# Minibinder variants against a NUDIX domain-containing protein

The target is a NUDIX domain-containing protein from Maritalea.

Target sequence: MSPTSGDPTLVVSAALFDGDRVLLIERSNPPYKGLWSLPGGRVEPGEELIDAIRRELLEETNLVAEQLQFVHTLSFDVPRHELHVFAGYADIDHAVALDDASATAVIGIDDIHRCHTTPNLDVSVKAAWAALLQAK

Starting binder sequence: MFKFESEALGIRAEAERIGEGRYRLRARIRGRSFEAELDAEEDRVLKLSMEGEEISLEELLRHGKFKKQASALLFLIELALRLAAQ

Predicted complex (target, then binder):
């Protein structure tokens, strides 16, 4: 629960993997237009987190991920927001850039820091990968 | 400054500013408590303890028993230093 003045902005994202490769999308709009990120977006009022990420994946990539594991929350005070990250395996080579995504890329997890990405993308991907490895 | 919480990874952590360029990271990782003081200007760890006893990050990384805790701690330290630089 958010403890202070006003609710935080809720954001979801998903790290979808095929082996040690992860799906990224290129942002088509500000903020961070032209930078690479995980598919995701803001949670709509009354929407459950899992429903939000499934909606965003379909809207941005046309993918349906059957099993998503909740991995972590990263919370910030200024501005107040919570990033909720999910992970799973999917057929990511068939992703199609739609809606707020201008392109997709499938890249090895060790190569992410060589891309122009949104802040802390590598943090989310590394945590997601670690969680999936531990679940096996 | 931030909180990082993952039941899947067994991590609950938070970082706070304790002075100019100085931060404290507190973490519970897979049943053990860690505390670190960080110097964001010099991009380094000033102090690290496990269960209240001072220890070096190098020593923790070499000890196979704590491999997952050491990896998680390194991840959290890097995150804290990165965010402090913003």
């Amino acid at each position: 629960m958010s403890p202070t003045s006003g609710d935080p902005t809720l954001v979801v994202s998903a790290a979808l993997f095929d082996g040690d490769r992860v799906l990224l999308i290129e942002r088509s709009n500000p903020p961070y237009k032209g930078l690479w990120s995980l598919p995701g977006g803001r949670v709509e009022p009354g929407e459950e987190l899992i429903d939000a990420i499934r909606r965003e994946l379909l809207e941005e990539t046309n993918l349906v991920a059957e099993q998503l594991q909740f991995v972590h929350t990263l919370s910030f005070d200024v501005p107040r927001h919570e990033l909720h990250v999910f992970a799973g395996y999917a057929d990511i080579d068939h992703a199609v850039a739609l809606d707020d995504a201008s392109a997709t890329a499938v890249i090895g997890i060790d190569d992410i820091h060589r891309c122009h990405t949104t802040p802390n993308l590598d943090v989310s991907v590394k945590a997601a990968w670690a969680a999936l490895l531990q679940a096996k | 400054m931030f909180k990082f919480e993952s039941e899947a990874l067994g991590i609950r952590a938070e970082a706070e500013r304790i002075g100019e360029g100085r931060y404290r990271l507190r973490a519970r990782i897979r049943g053990r408590s860690f505390e670190a003081e960080l110097d964001a200007e010099e991009d380094r760890v000033l102090k690290l303890s496990m269960e209240g006893e001072e220890i070096s990050l190098e020593e923790l990384l070499r000890h196979g028993k704590f491999k997952k805790q050491a990896s998680a701690l390194l991840f959290l330290i890097e995150l804290a230093l990165r965010l402090a630089a913003q």

All structures and binding effects here are computed and would need testing in the laboratory.

## Binder loops and the target helix

The swap p.Arg30Lys is predicted to be neutral. Lysine keeps the hydrogen bond that this binder loop arginine makes with target Gln134, suggesting that either long donor side chain can serve. The starting design is retained.

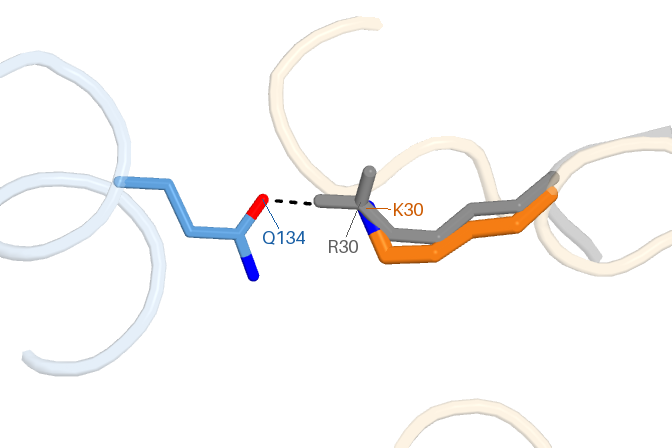
The p.Arg30Lys swap near target Gln134, with the old side chain gray, the new one orange and target residues blue. Here and below, any dashes link polar atoms that lie close in one sampled model; the discussion ignores those that don't recur across predictions.

With p.Leu9Phe, predicted binding is greatly reduced. Binder Leu9, in a loop, lies against Ala127, Ala130 and Ala131 of a target helix, but the mutant has no reliable placement. A rigid aromatic ring probably fits this alanine surface less well than leucine.

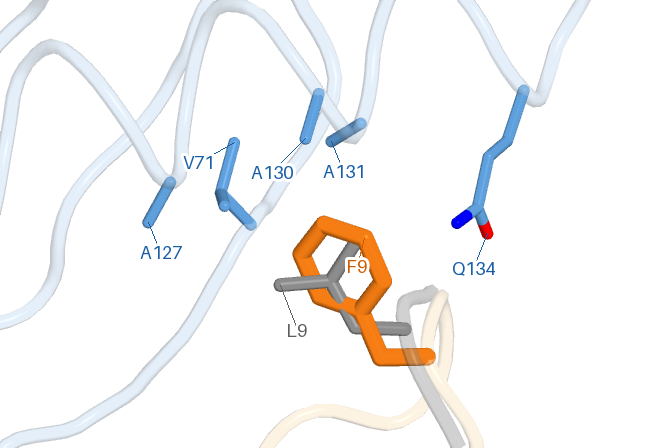
The p.Leu9Phe swap beside target Ala127, Ala130 and Ala131.

## The binder's second helix and its neighbours

The mutant p.Met1Gln + p.Lys68Arg + p.Leu79Glu is predicted to be highly deleterious, and its binding mode is uncertain. Binder Met1 and Lys68 only graze the target, whereas Leu79, in the second helix, contacts target Val123. A charge against that nonpolar side chain is a plausible cause, although it is not tested alone.

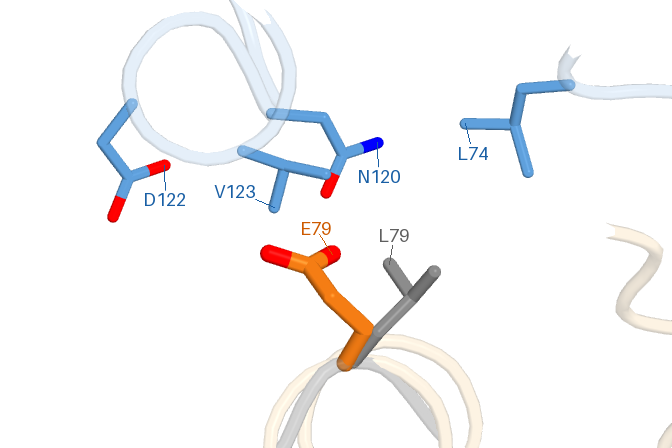
The p.Leu79Glu swap, overlaid on the earlier pose, near target Leu74, Asp122 and Val123.

Combining p.Leu9Met + p.Phe75Lys + p.Leu79His is expected to reduce affinity sharply. Binder Phe75 and Leu79 both cover target Val123, and charged or polar replacements may cover it poorly. Binder Leu9 also changes shape at the alanine patch, and no dependable complex emerges to separate these effects.

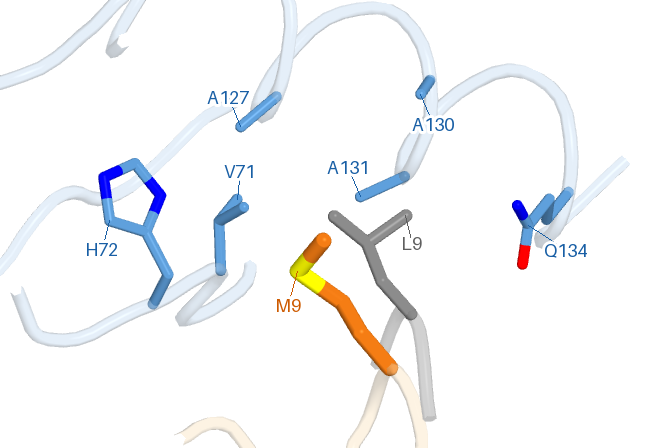
The p.Leu9Met swap, overlaid on the earlier pose, near target Ala127, Ala130 and Ala131.

## The first strand and the loops

The swaps p.Phe4Leu + p.Glu5Asp + p.Ser6Val are predicted to impair binding severely, leaving the pose unresolved. In the binder's first strand, Phe4 rests on target His72 and Leu74, Glu5 pairs backbones with target Thr73, and Ser6 hydrogen-bonds to the target Val71 backbone. Leucine is smaller, aspartate is a poorer strand former, and valine has no hydroxyl, so each could contribute.

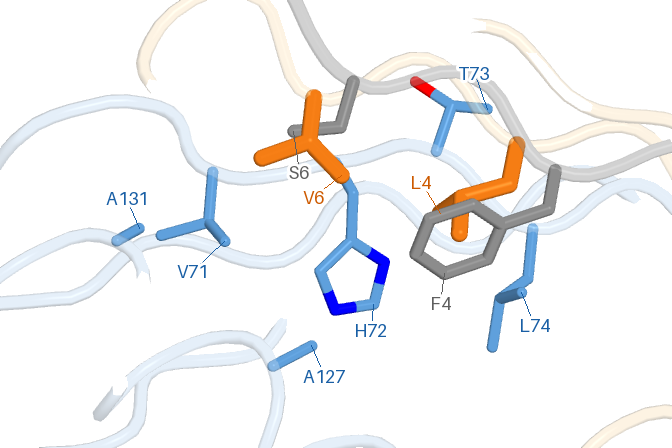
The p.Phe4Leu and p.Ser6Val swaps along target Val71, His72, Thr73 and Leu74.

Predicted binding also falls steeply for p.Met1Arg + p.Leu9Met + p.Arg30Ser, which cannot be positioned with confidence. Binder Met1 has little contact to lose. Serine is probably too short to reach target Gln134 as Arg30 does, and flexible methionine may fit the target alanines less well than Leu9.

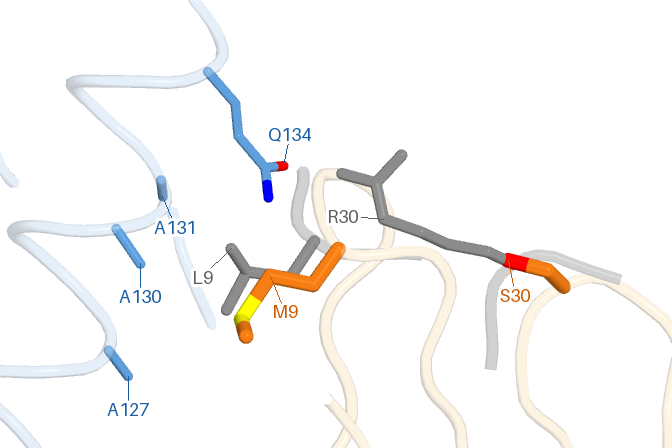
The p.Leu9Met and p.Arg30Ser swaps near target Ala127, Ala130, Ala131 and Gln134.

## The surface around target Val123

The single swap p.Leu79Phe is expected to enhance affinity. Where leucine contacts only target Val123, phenylalanine also reaches Leu74, Phe76 and Asn120. The larger ring appears to fill a mostly nonpolar space between the target's strand and helix. Elsewhere, binder Ala8 gains a backbone hydrogen bond to target Gln134, and binder Leu83 meets target Pro119. This becomes the best design so far.

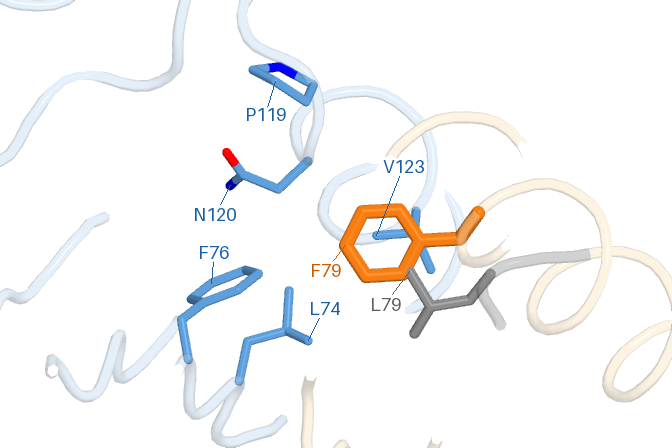
The p.Leu79Phe swap among target Leu74, Phe76, Asn120 and Val123.

Adding p.Lys3Arg + p.Phe75Met + p.Leu83Glu is predicted to improve binding. Binder Arg3 keeps the backbone pairing with target Ser75 and now also leans against it. Binder Phe75 by this stage contacts only target Lys126, while methionine spans Val123, Lys126 and Ala127, perhaps because it can bend along the helix. Binder Glu83 gives up most of leucine's contact with target Pro119.

Binder Phe4 also reaches target Val123, and binder Glu78 forms a salt bridge with target Lys126, while the bridge from binder Arg82 to target Asp122 is lost. No swap can be credited individually, and all three are carried forward.

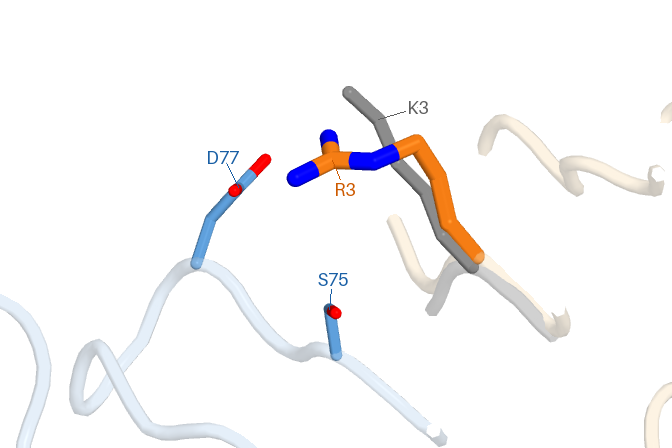
The p.Lys3Arg swap beside target Ser75 and Asp77.

## Behind the contact surface

The swap p.Leu74Ala is predicted to be very damaging. Neither side chain at this position in the binder's second helix makes lasting contact with the target. Nevertheless, binder Phe2 loses target Leu74, binder Phe4 loses target Val123, and binder Ala8 loses its bond to target Gln134. New contacts from binder Met1, Ala8 and Leu9, to target Asp77, Ala131 and Gln134 respectively, do not compensate. The leucine may support the binder's own fold. It is kept.

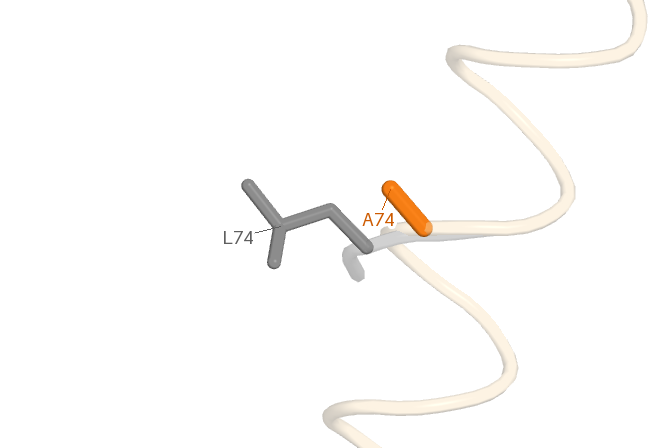
The p.Leu74Ala swap in the binder, with no target residue near enough to be drawn.

## Strand pairing and the adjoining surface

For p.Arg3Leu + p.Ser6Tyr + p.Lys68Tyr, predicted binding is much reduced and the docking is uncertain. Leucine could preserve binder Arg3's backbone pairing with target Ser75, but tyrosine probably cannot fit where binder Ser6 bonds to target Val71 and touches His72. Binder Lys68 only brushes target Gln134.

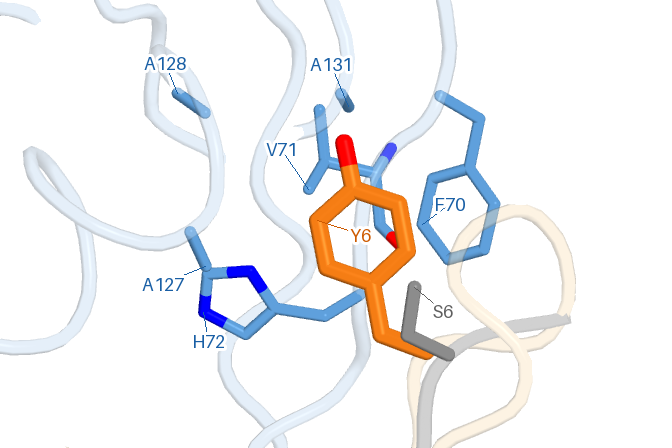
The p.Ser6Tyr swap, overlaid on the earlier pose, near target Phe70, Val71 and His72.

The mutant p.Phe4Trp + p.Arg30Ala + p.Arg82Phe is expected to reduce affinity greatly and yields no trustworthy pose. Binder Phe4 sits among target His72, Leu74, Val123 and Ala127, where tryptophan may be too large. Alanine cannot make binder Arg30's bond to target Gln134, and the binder side chain against target Pro119, Arg82, changes too.

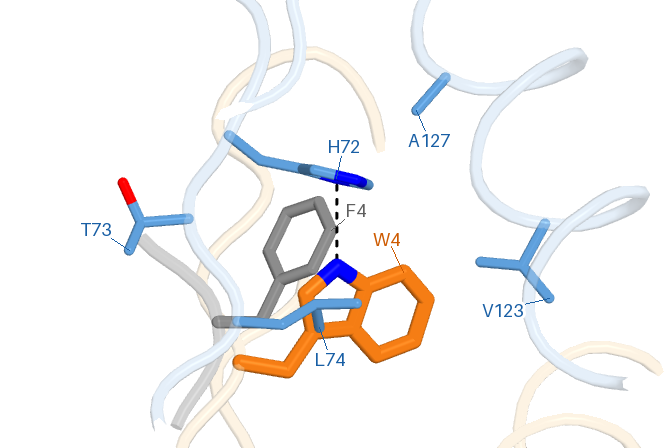
The p.Phe4Trp swap among target His72, Leu74, Val123 and Ala127.

Together, p.Arg3Leu + p.Ser6Leu + p.Met75Tyr are predicted to be strongly deleterious, with no clear binding mode. Besides replacing binder Arg3 at target Ser75, they remove the binder hydroxyl beside target Val71. Tyrosine may also follow target Val123, Lys126 and Ala127 less closely than binder Met75 does.

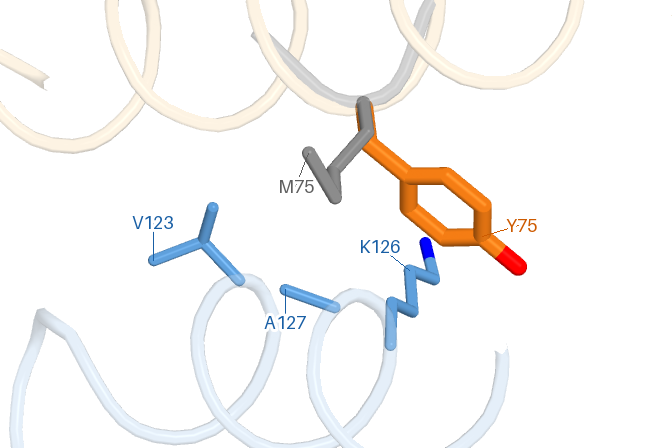
The p.Met75Tyr swap, overlaid on the earlier pose, beside target Val123, Lys126 and Ala127.

A large loss of predicted binding follows p.Phe2Val + p.Ala8Lys + p.Glu78Lys, and the complex is poorly defined. Valine offers less surface than binder Phe2 to target Leu74 and Phe76, and lysine brings bulk and charge to binder position 8, near target Gln134. Reversing binder Glu78's charge might relieve repulsion from target Asp122, but would turn the salt bridge with target Lys126 into a like-charge pairing.

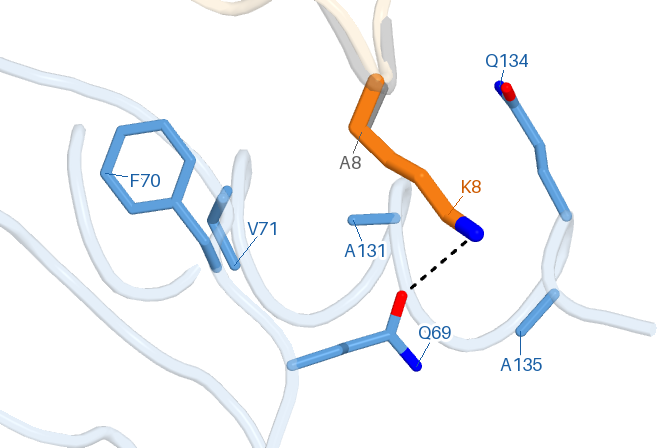
The p.Ala8Lys swap near target Val71, Ala131 and Gln134.

The combination p.Arg3Tyr + p.Ala8His + p.Met75Val is predicted to impair binding heavily, and no convincing pose results. Valine is shorter than binder Met75 and less suited to a helix, so it may not span target Val123, Lys126 and Ala127. Binder Arg3 and Ala8 hydrogen-bond through the backbone, to target Ser75 and Gln134, so those bonds say little about the new rings.

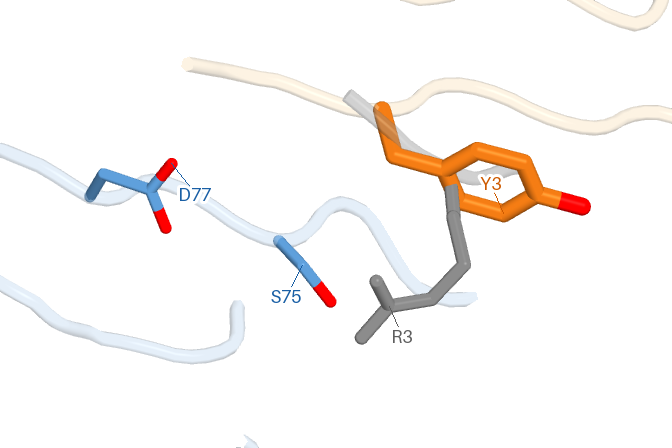
The p.Arg3Tyr swap beside target Ser75 and Asp77.

## Between the target's strand and helix

The swaps p.Phe4His + p.Glu5Met + p.Phe79Tyr are predicted to be highly damaging, leaving the binder's placement in doubt. Binder Phe4 and Phe79 both contact target Leu74 and Val123, where more polar rings could be costly to bury. Methionine should still allow binder position 5 to pair backbones with target Thr73.

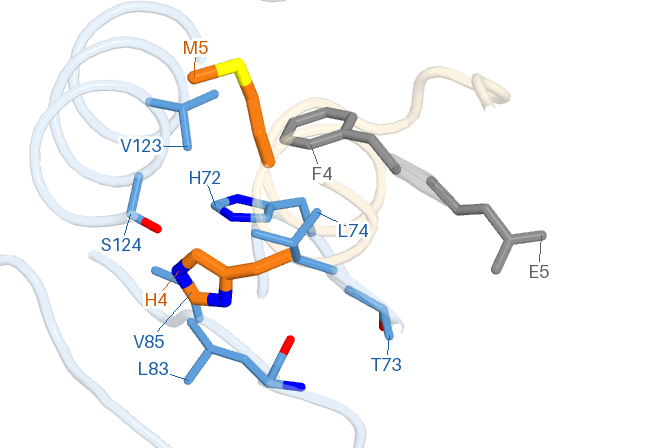
The p.Phe4His and p.Glu5Met swaps, overlaid on the earlier pose, near target His72, Thr73, Leu74 and Val123.

With p.Leu9Val + p.Phe79Arg + p.Arg82Tyr, expected affinity drops markedly and the model offers no reliable complex. Arginine would put charge where binder Phe79 meets target Leu74, Phe76 and Val123, and valine shortens binder Leu9's reach toward the alanines. The effect of replacing binder Arg82 beside target Pro119 cannot be separated out.

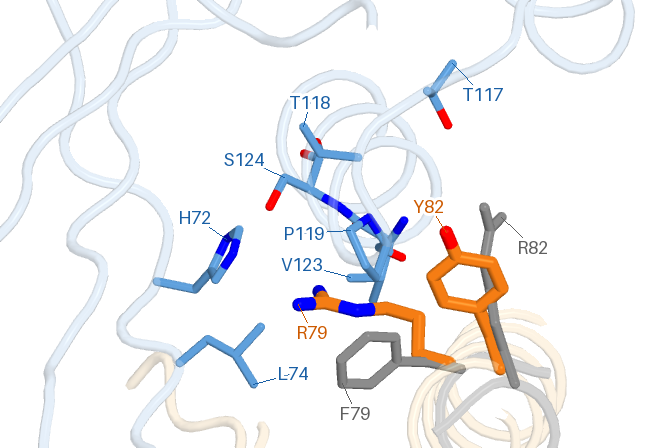
The p.Phe79Arg and p.Arg82Tyr swaps, overlaid on the earlier pose, near target Leu74, Pro119 and Val123.

## The loop near target Gln134

The mutant p.Ala8Val + p.Leu9Tyr + p.Glu78Tyr is predicted to be severely deleterious and has no well-defined pose. Tyrosine at binder position 9 echoes the phenylalanine tried against the target alanines, and at position 78 it removes the charge paired with target Lys126. Valine's effect at binder position 8, whose backbone bonds to target Gln134, is obscured by these changes.

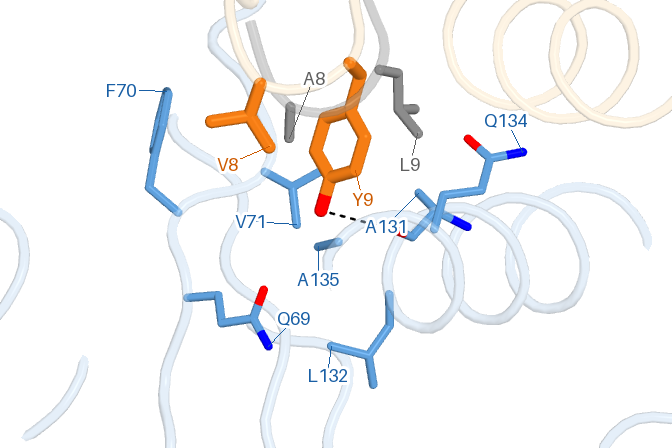
The p.Leu9Tyr and p.Ala8Val swaps near target Val71, Ala131 and Gln134.

The mutant p.Ala8Val + p.Leu61Arg + p.His63Asn is predicted to be beneficial. Binder Val8 keeps the backbone bond to target Gln134 and adds nonpolar contact with target Val71. Binder positions 61, in the first helix, and 63, in a loop, have no persistent target contact before or after. The valine contact is a plausible explanation, but indirect effects of the other swaps cannot be excluded. All three are kept.

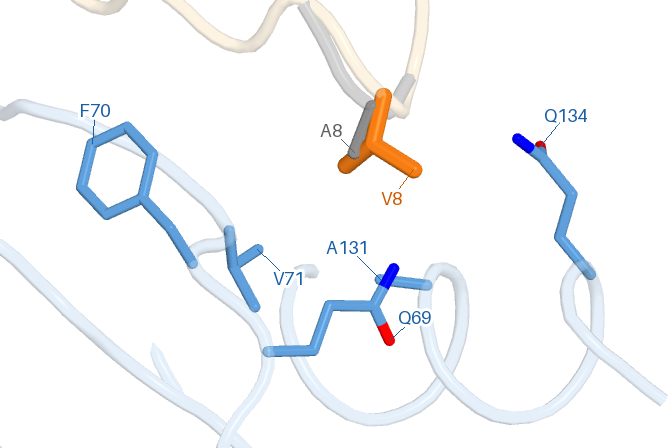
The p.Ala8Val swap near target Val71, Ala131 and Gln134.

## The complete interface

The best design overall carries p.Lys3Arg + p.Ala8Val + p.Leu61Arg + p.His63Asn + p.Phe75Met + p.Leu79Phe + p.Leu83Glu. Its predicted binding is greatly improved over the start, and its interface is modelled with confidence. Here binder Arg3 also forms a salt bridge with target Asp77, and binder Gln86 contacts target Pro119.

Final binder sequence: MFRFESEVLGIRAEAERIGEGRYRLRARIRGRSFEAELDAEEDRVLKLSMEGEEISLEELRRNGKFKKQASALLMLIEFALREAAQ

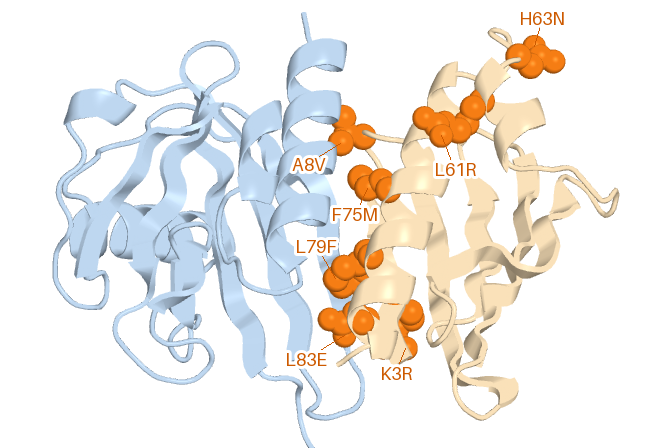
The whole final complex, with the target pale blue, the binder pale orange and side chains differing from the start as orange spheres.

The predictions favor a binder strand that pairs with target Thr73 and Ser75, with a small serine at binder position 6 bonding to target Val71. They favor phenylalanines at binder positions 2, 4 and 79 over the nonpolar surface of target Leu74, Phe76 and Val123, with the clearest evidence at 79. Along the target helix, the preferred binder has flexible methionine at 75, leucine at 9 against the alanines, and an acid at 78 facing target Lys126. Valine at binder position 8 meets target Val71, and either arginine or lysine at 30 can reach target Gln134.

The predictions argue most directly against an aromatic ring at binder position 9 and against trimming binder Leu74 to alanine, even though it makes no steady target contact. More tentatively, because these swaps come only in combination, they disfavor polar or charged residues at binder position 79, replacement of Phe4, and larger side chains at position 6.